# Fitting a nanobody to a HicA toxin

How can one binder suit both a charged helix and the edge of a β-strand? This site on a HicA-family addiction module toxin from the Parcubacteria group offers a leucine among glutamates and a lysine, alongside a strand that leads into a glycine-rich loop. A partner must reconcile nonpolar packing, charge and backbone hydrogen bonding.

Target sequence: MSNDIKHKDLYLKLGNIKRAEEWLKAAETLNLRICGGGKHPYTIRDPKKPDDNGKGSLIAVIQTTLHKTINQKIFKEILKFGIPEEDIWRALDLL

Starting nanobody: QVQLQESGGGLVAAGGSLRLSCAASGNISSLSYLGWYRQAPGKERELVASILLDSITRYADSVKGRFTISRDNAKNTVYLAMASLKPEDTAVYYCAADEEINYVNPADYIGSIAYWGQGTQVTVSS

The two are predicted to dock like this:
Amino acid sequence: MSNDIKHKDLYLKLGNIKRAEEWLKAAETLNLRICGGGKHPYTIRDPKKPDDNGKGSLIAVIQTTLHKTINQKIFKEILKFGIPEEDIWRALDLL
Amino acid sequence: QVQLQESGGGLVAAGGSLRLSCAASGNISSLSYLGWYRQAPGKERELVASILLDSITRYADSVKGRFTISRDNAKNTVYLAMASLKPEDTAVYYCAADEEINYVNPADYIGSIAYWGQGTQVTVSS
């Protein structure tokens, strides 16, 4: 499978991410679009679709409750968008 | 409604330092985006520095390493510490804020920003 996780140790420890700001800082490092705040959940979006606030630009929703399973989902959604695994780990300051 | 008021501008010699402050009405902690922009005569307003949430900062290449943005939620204030000032930094500096983020390119974001201060003049003499 093209999306196999190579750093399984780090993947299993994703429960250590507790705050949305940790994901948004990684998104900024990866030059991804960041939206939300106020009454809206924070989201990570395709930077090449700056005017699309719907599903077409959506990479990940940064949910209010962050725990291992949710963080693993966010990580996989960024991978599925096409960001190389090592770049995601470096953006999180974990590699 | 949020009102923003800049202070700390003035005349300074090249190589000098200034610290700009922007006082906000209401609770600054509800503002996801805070930024400093500047406009020199005859030029477009441009991003200088921005801070998303508490710690996610971005700087224009021309000021990187010389300027620092920070926020103090207890004092309802955002700051721009400016060092090693150059005549090219001469401009009116504007504080900007928004409850929401749509952060693709800081230069393009300028048109959708909800709140602006009135500006403070910084003049750097050669």
């Amino acid at each position: 499978m093209s999306n196999d996780i190579k750093h399984k140790d780090l993947y299993l420890k994703l429960g250590n991410i507790k705050r949305a700001e940790e994901w948004l800082k990684a998104a900024e490092t990866l030059n991804l679009r960041i939206c939300g705040g106020g009454k809206h959940p924070y989201t990570i979006r395709d930077p090449k679709k700056p005017d699309d606030n719907g599903k077409g630009s959506l990479i990940a929703v940064i949910q209010t409750t962050l725990h291992k399973t949710i963080n693993q989902k966010i990580f996989k959604e960024i991978l599925k968008f096409g960001i190389p695994e090592e770049d995601i780990w470096r953006a999180l300051d974990l590699l | 409604q949020v009102q923003l008021q800049e202070s700390g501008g003035g005349l300074v010699a090249a190589g000098g330092s200034l610290r700009l402050s922007c006082a906000a009405s209401g609770n600054i902690s509800s503002l996801s985006y805070l930024g400093w922009y500047r406009q020199a005569p005859g030029k477009e307003r441009e991003l200088v520095a921005s801070i998303l949430l508490d710690s996610i900062t971005r700087y224009a290449d021309s000021v990187k390493g010389r300027f620092t943005i920070s926020r103090d939620n207890a004092k309802n204030t955002v700051y721009l510490a400016m060092a090693s000032l150059k005549p090219e930094d001469t401009a009116v500096y504007y504080c900007a804020a928004d409850e929401e983020i749509n952060y693709v390119n800081p230069a393009d974001y300028i048109g959708s920003i909800a709140y602006w201060g009135q500006g403070t003049q910084v003049t750097v003499s050669s």

All structures and binding effects here come from computation, not experiment. Numbering runs sequentially along each chain, without an antibody scheme. Each variant is compared with the template, the best design so far, and its mutations are dropped unless it takes over that role.

## CDR3 along the target's strand

Binder Val104 packs against the target's Arg33 and Pro50. What does V104T do?

The mutation is predicted to be beneficial and enters the template. Thr104 lies against target Asn31, while binder Glu100 and Ile101 gain packing on target Gly36 and Cys35. Threonine keeps valine's branched shape but adds a hydroxyl, which may suit a polar neighbor.

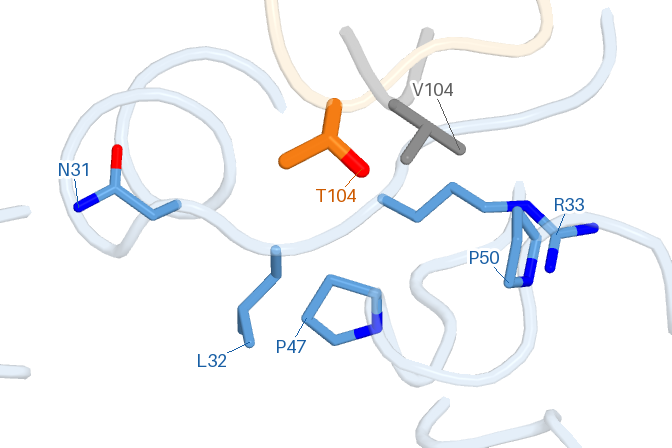
V104T near target Asn31, Arg33 and Pro50, with the old side chain gray, the new one orange and target residues blue. Here and below, any dashes link polar atoms that lie close in one sampled model; the text counts only contacts that most of the models share.

Binder Ile101 touches target Ile34, Cys35 and Tyr42, and its backbone hydrogen-bonds to Gly36. How does I101V fare?

This change is computed to be favorable and is carried forward. Val101 gives up only the Tyr42 contact, though binder Tyr103 also stops packing on target Ile34. The shorter side chain may sit more easily against the strand.

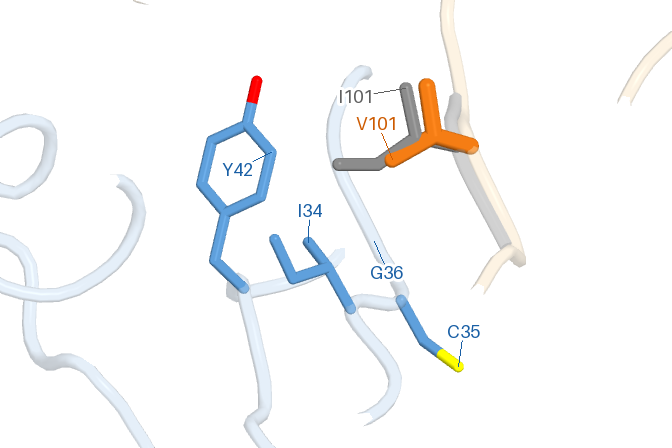
I101V with target Ile34, Cys35, Gly36 and Tyr42.

Binder Tyr103 pairs its backbone with that of target Ile34. What follows from Y103Q?

The prediction is deleterious. Gln103 keeps the pairing and adds hydrogen bonds to target Glu28, Arg33 and Ile34, but binder Asn102 and Thr104 lose packing. The extra bonds apparently cannot repay a disturbed loop.

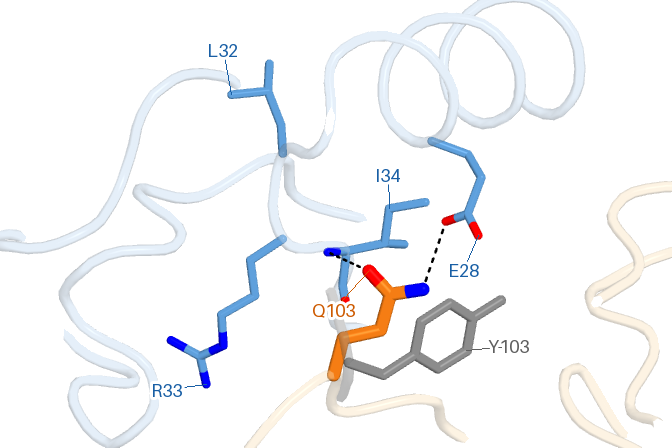
Y103Q with target Glu28, Arg33 and Ile34.

Binder Ser55 grazes target Glu21, Glu100 contacts target Gly36, Gly37 and His40, and Asn102 hydrogen-bonds to target Arg33 while resting on Cys35. What happens with S55T, E100Q and N102E together?

The combination is computed to be strongly unfavorable. Thr55 has no stable partner, Gln100 holds only His40, and Glu102 forms a salt bridge with Arg33 but leaves Cys35. Looser packing along the strand and loop may be responsible, though no single mutation can be blamed.

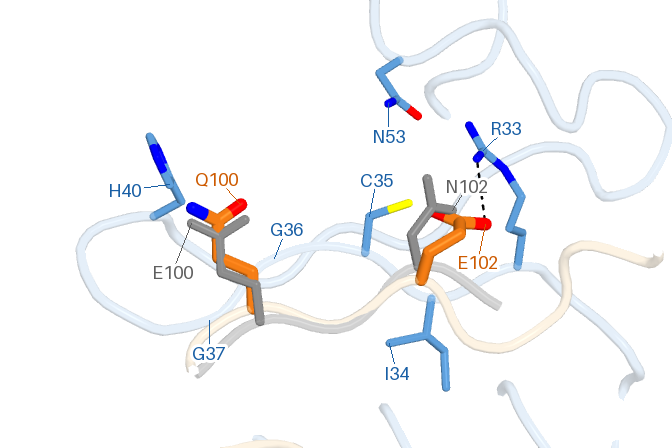
E100Q and N102E with target Arg33, Cys35, Gly36, Gly37 and His40.

## CDR2 and the target's helix

Binder Leu53 packs against target Glu21 and Tyr42. How is L53D received?

It is predicted to be strongly deleterious. Asp53 hydrogen-bonds to Tyr42 but leaves Glu21, and binder Ile56 loses target Lys25. A carboxylate near a glutamate is probably a poor replacement for a nonpolar surface.

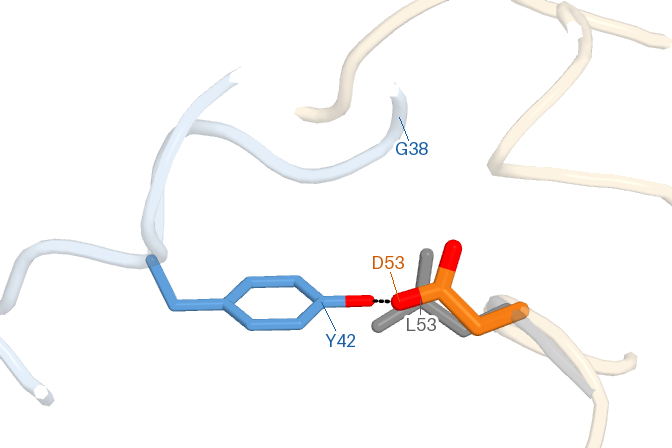
L53D with target Gly38 and Tyr42, the old binder laid onto the new pose.

What about L53K, which puts the opposite charge at that contact with Glu21 and Tyr42?

The computed effect is unfavorable, though less severely. Lys53 packs on both residues without forming a salt bridge. Its hydrocarbon stem probably imitates leucine in part, while its charge earns little.

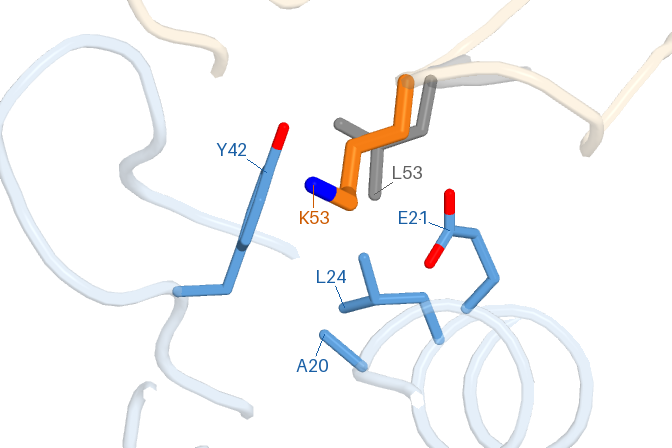
L53K with target Glu21, Leu24 and Tyr42.

Binder Ile56 rests on target Glu21, Leu24 and Lys25, Arg58 forms a salt bridge with target Glu28, and Glu99 pairs its backbone with target Gly38. What comes of I56V, R58H and E99T?

Together they are predicted to be beneficial, and all three join the template. Val56 and Thr99 preserve the earlier contacts, while His58 only brushes Glu28. The salt bridge seems dispensable, but the contacts do not show where the gain arises.

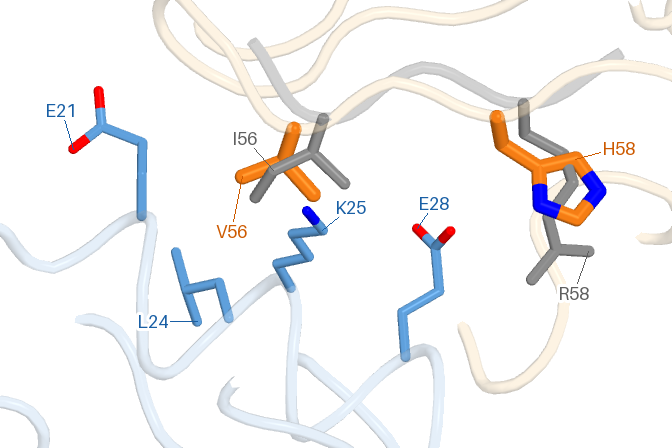
I56V and R58H with target Glu21, Leu24, Lys25 and Glu28.

Binder Val56 covers that helical patch, His58 skims target Glu28, and Asn102 meets target Arg33 and Cys35. How do V56K, H58N and N102F perform?

This variant is computed to be highly unfavorable, and its placement on the target is uncertain. Lysine beside target Lys25 could be repelled, and phenylalanine cannot make asparagine's hydrogen bond, but neither explanation is tested separately.

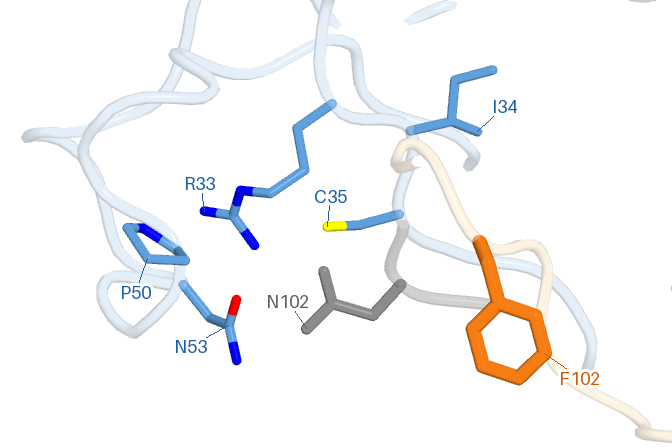
N102F near target Arg33 and Cys35, the variant laid onto the earlier design's pose.

Binder Ser32, in CDR1, hydrogen-bonds to target Tyr42, Leu53 packs on Tyr42 and Glu21, and His58 lies at the fringe of Glu28. What do S32N, L53G and H58R bring?

The set is predicted to be deleterious. Asn32 keeps the hydrogen bond and Arg58 restores the salt bridge, but Gly53 scarcely reaches its partners and binder Val56 loses target Leu24. Reduced nonpolar packing may outweigh the polar gains.

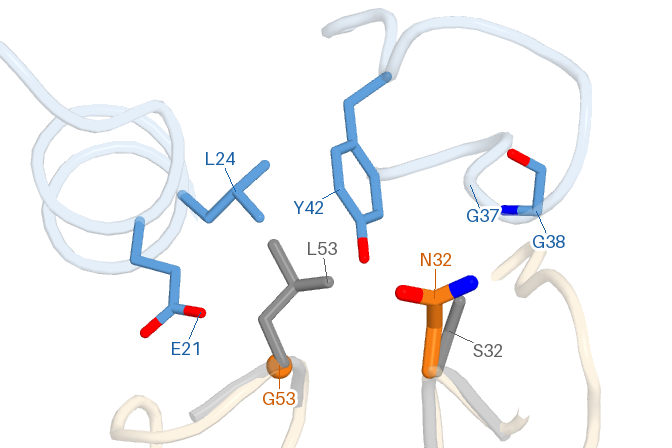
S32N and L53G with target Glu21, Leu24 and Tyr42.

With Leu53 still against target Glu21 and Tyr42 in the template, what does L53Y do?

A large deleterious effect is predicted, with no reliable binding pose. The ring may be too bulky here. Leucine's advantage over aspartate, lysine and tyrosine suggests a preference for a medium-sized nonpolar group.

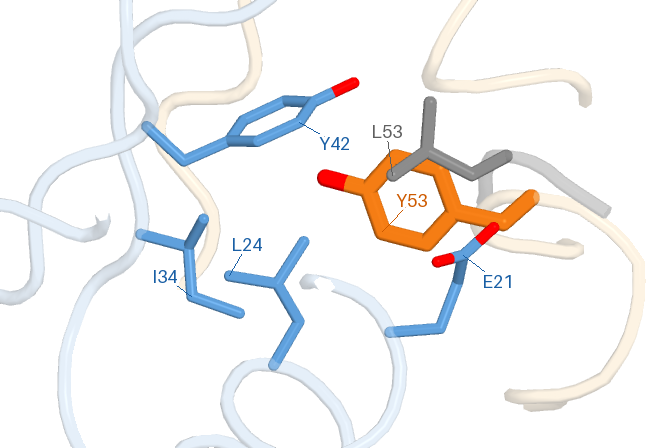
L53Y with target Glu21, Leu24, Ile34 and Tyr42.

Binder Ser55 and Thr57 lightly touch target Glu21 and Glu28, respectively, and Thr104 packs on target Asn31 and Pro47. What is the effect of S55V, T57S and T104R?

The trio is computed to be very unfavorable. Val55 packs on Glu21, Ser57 hydrogen-bonds to Glu28, and Arg104 hydrogen-bonds to Asn31. However, binder Asp54 loses its backbone bond to Glu21, and Val56 loses Glu21 and Leu24, so the new contacts may cost CDR2 its seat on the helix.

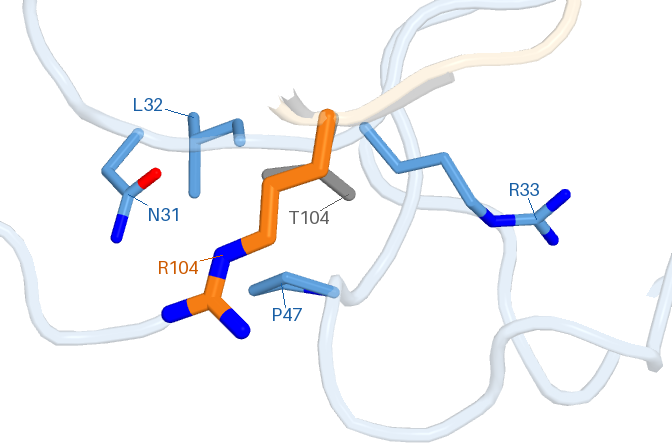
T104R with target Asn31, Arg33 and Pro47.

Binder Leu52 packs on target Leu24, Asp54 makes a backbone hydrogen bond to target Glu21 despite their like charges, and Ser55 grazes Glu21. How do L52I, D54Q and S55T compare?

The predicted result is deleterious. Gln54 keeps the bond and removes the like-charge pairing, but Ile52 and Thr55 make only glancing contacts, and binder Val56 comes off Leu24. Uncovering that leucine plausibly costs more than the charge relief returns.

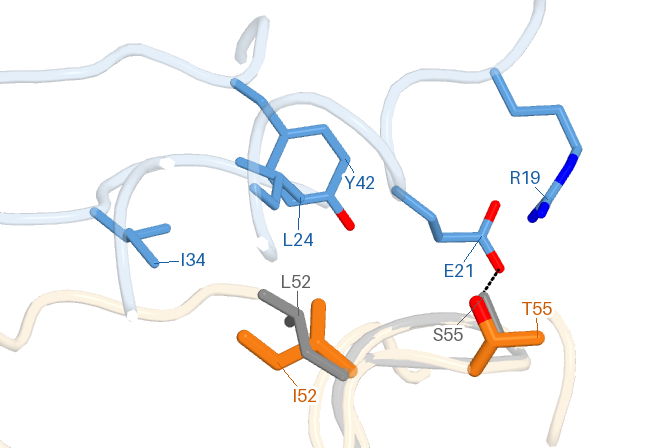
L52I and S55T with target Arg19, Glu21, Leu24 and Tyr42.

## Around the target's Glu28 and Arg33

Binder Tyr103 holds target Ile34 through its backbone. What happens with Y103L?

This mutation is predicted to be strongly deleterious. The backbone bond survives, but binder Thr104 loses target Asn31 and binder Pro106 loses target Glu28. Since glutamine also unsettles its neighbors here, the aromatic ring may support the shape of CDR3.

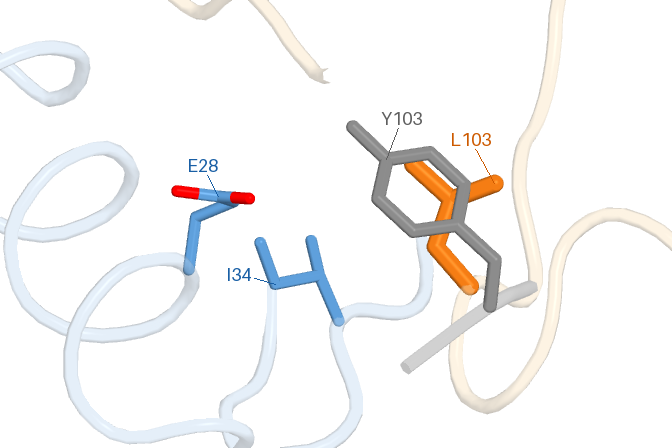
Y103L with target Glu28 and Ile34.

Binder Pro106 packs against target Glu28. How does P106L fare?

It is computed to be unfavorable. Leu106 hardly reaches Glu28, and although binder Tyr103 gains packing, Val56 loses target Leu24 and Thr104 loses target Asn31. Proline's rigidity may help position the loop.

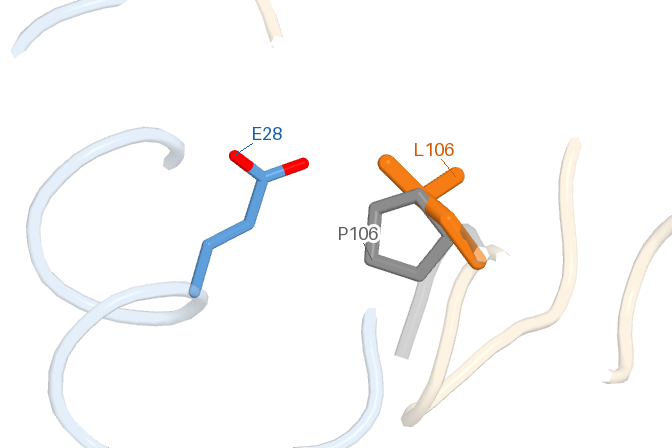
P106L with target Glu28.

Binder Thr104 sits against target Asn31 and Pro47. What does T104E do?

The computed outcome is highly unfavorable, and no dependable pose emerges. A long charged side chain may fit poorly here, which would also be consistent with the variant containing Arg104.

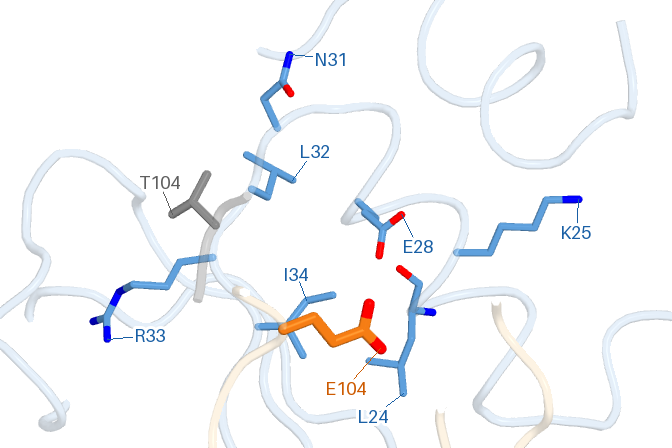
T104E near target Glu28, Asn31 and Arg33, the variant laid onto the earlier design's pose.

Binder His58 makes only marginal contact with target Glu28. What follows from H58R alone?

The reversion is predicted to be strongly deleterious. The salt bridge returns, but binder Leu52 trades target Leu24 for Ile34, and Thr104 loses target Asn31 and Pro47. Forming the bridge may pull the binder away from better packing. This isolates an advantage for histidine in this template, although the milder loss when H58R accompanies S32N and L53G suggests that context matters.

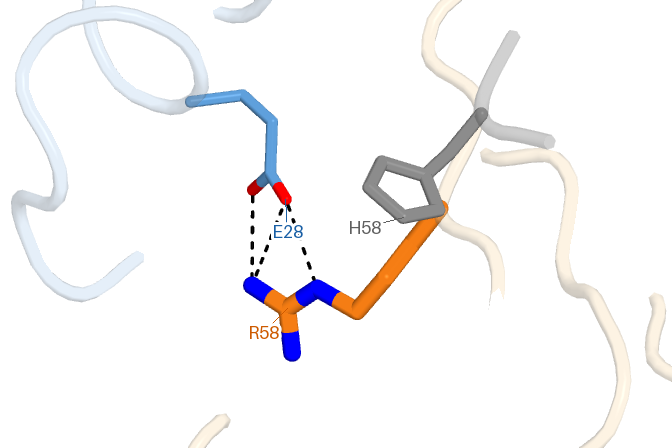
H58R with target Glu28.

Binder Asn102 hydrogen-bonds to target Arg33 and packs on Cys35. What comes of N102D?

The change is computed to be strongly unfavorable, leaving the pose in doubt. Aspartate matches asparagine's size and could attract Arg33, so the result may reflect the cost of partly burying a charge. The earlier glutamate and phenylalanine variants also fit a preference for a small neutral amide, though both carry other mutations.

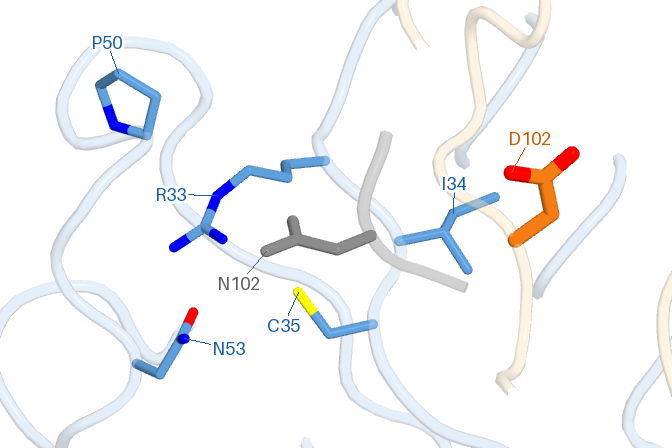
N102D near target Arg33 and Cys35, the variant laid onto the earlier design's pose.

## The whole interface

The best design carries I56V, R58H, E99T, I101V and V104T. Together they are predicted to be strongly beneficial relative to the start, and the interface is modelled with confidence.

Final nanobody: QVQLQESGGGLVAAGGSLRLSCAASGNISSLSYLGWYRQAPGKERELVASILLDSVTHYADSVKGRFTISRDNAKNTVYLAMASLKPEDTAVYYCAADTEVNYTNPADYIGSIAYWGQGTQVTVSS

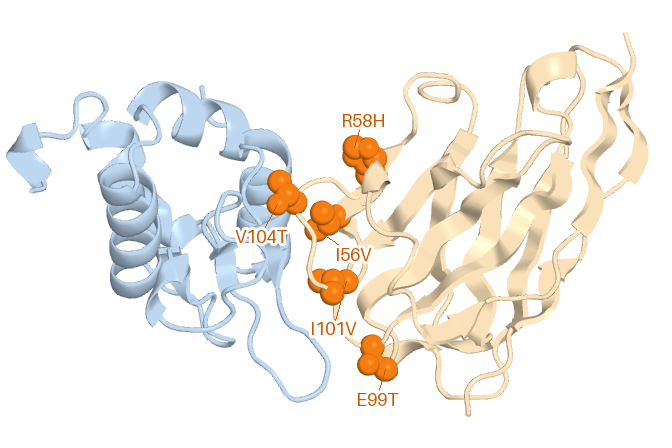
The final complex, with the target pale blue, the binder pale orange and side chains that differ from the start as orange spheres.

The predictions favor a CDR3 whose backbone at positions 99, 101 and 103 pairs with target Gly38, Gly36 and Ile34. Its preferred side chains are a compact valine at 101, a neutral amide at 102, an aromatic ring at 103, a small polar threonine at 104 and proline at 106. Binder Glu100 and Ser32 retain hydrogen bonds to target His40 and Tyr42.

On the helix, the predictions favor modest nonpolar side chains, with binder Leu52 and Val56 covering target Leu24 and Leu53 meeting target Glu21 and Tyr42. Histidine is preferred to arginine at 58. They disfavor charges at 53, 102 and 104, a bulky ring at 53, and added salt bridges or hydrogen bonds that come at the expense of packing.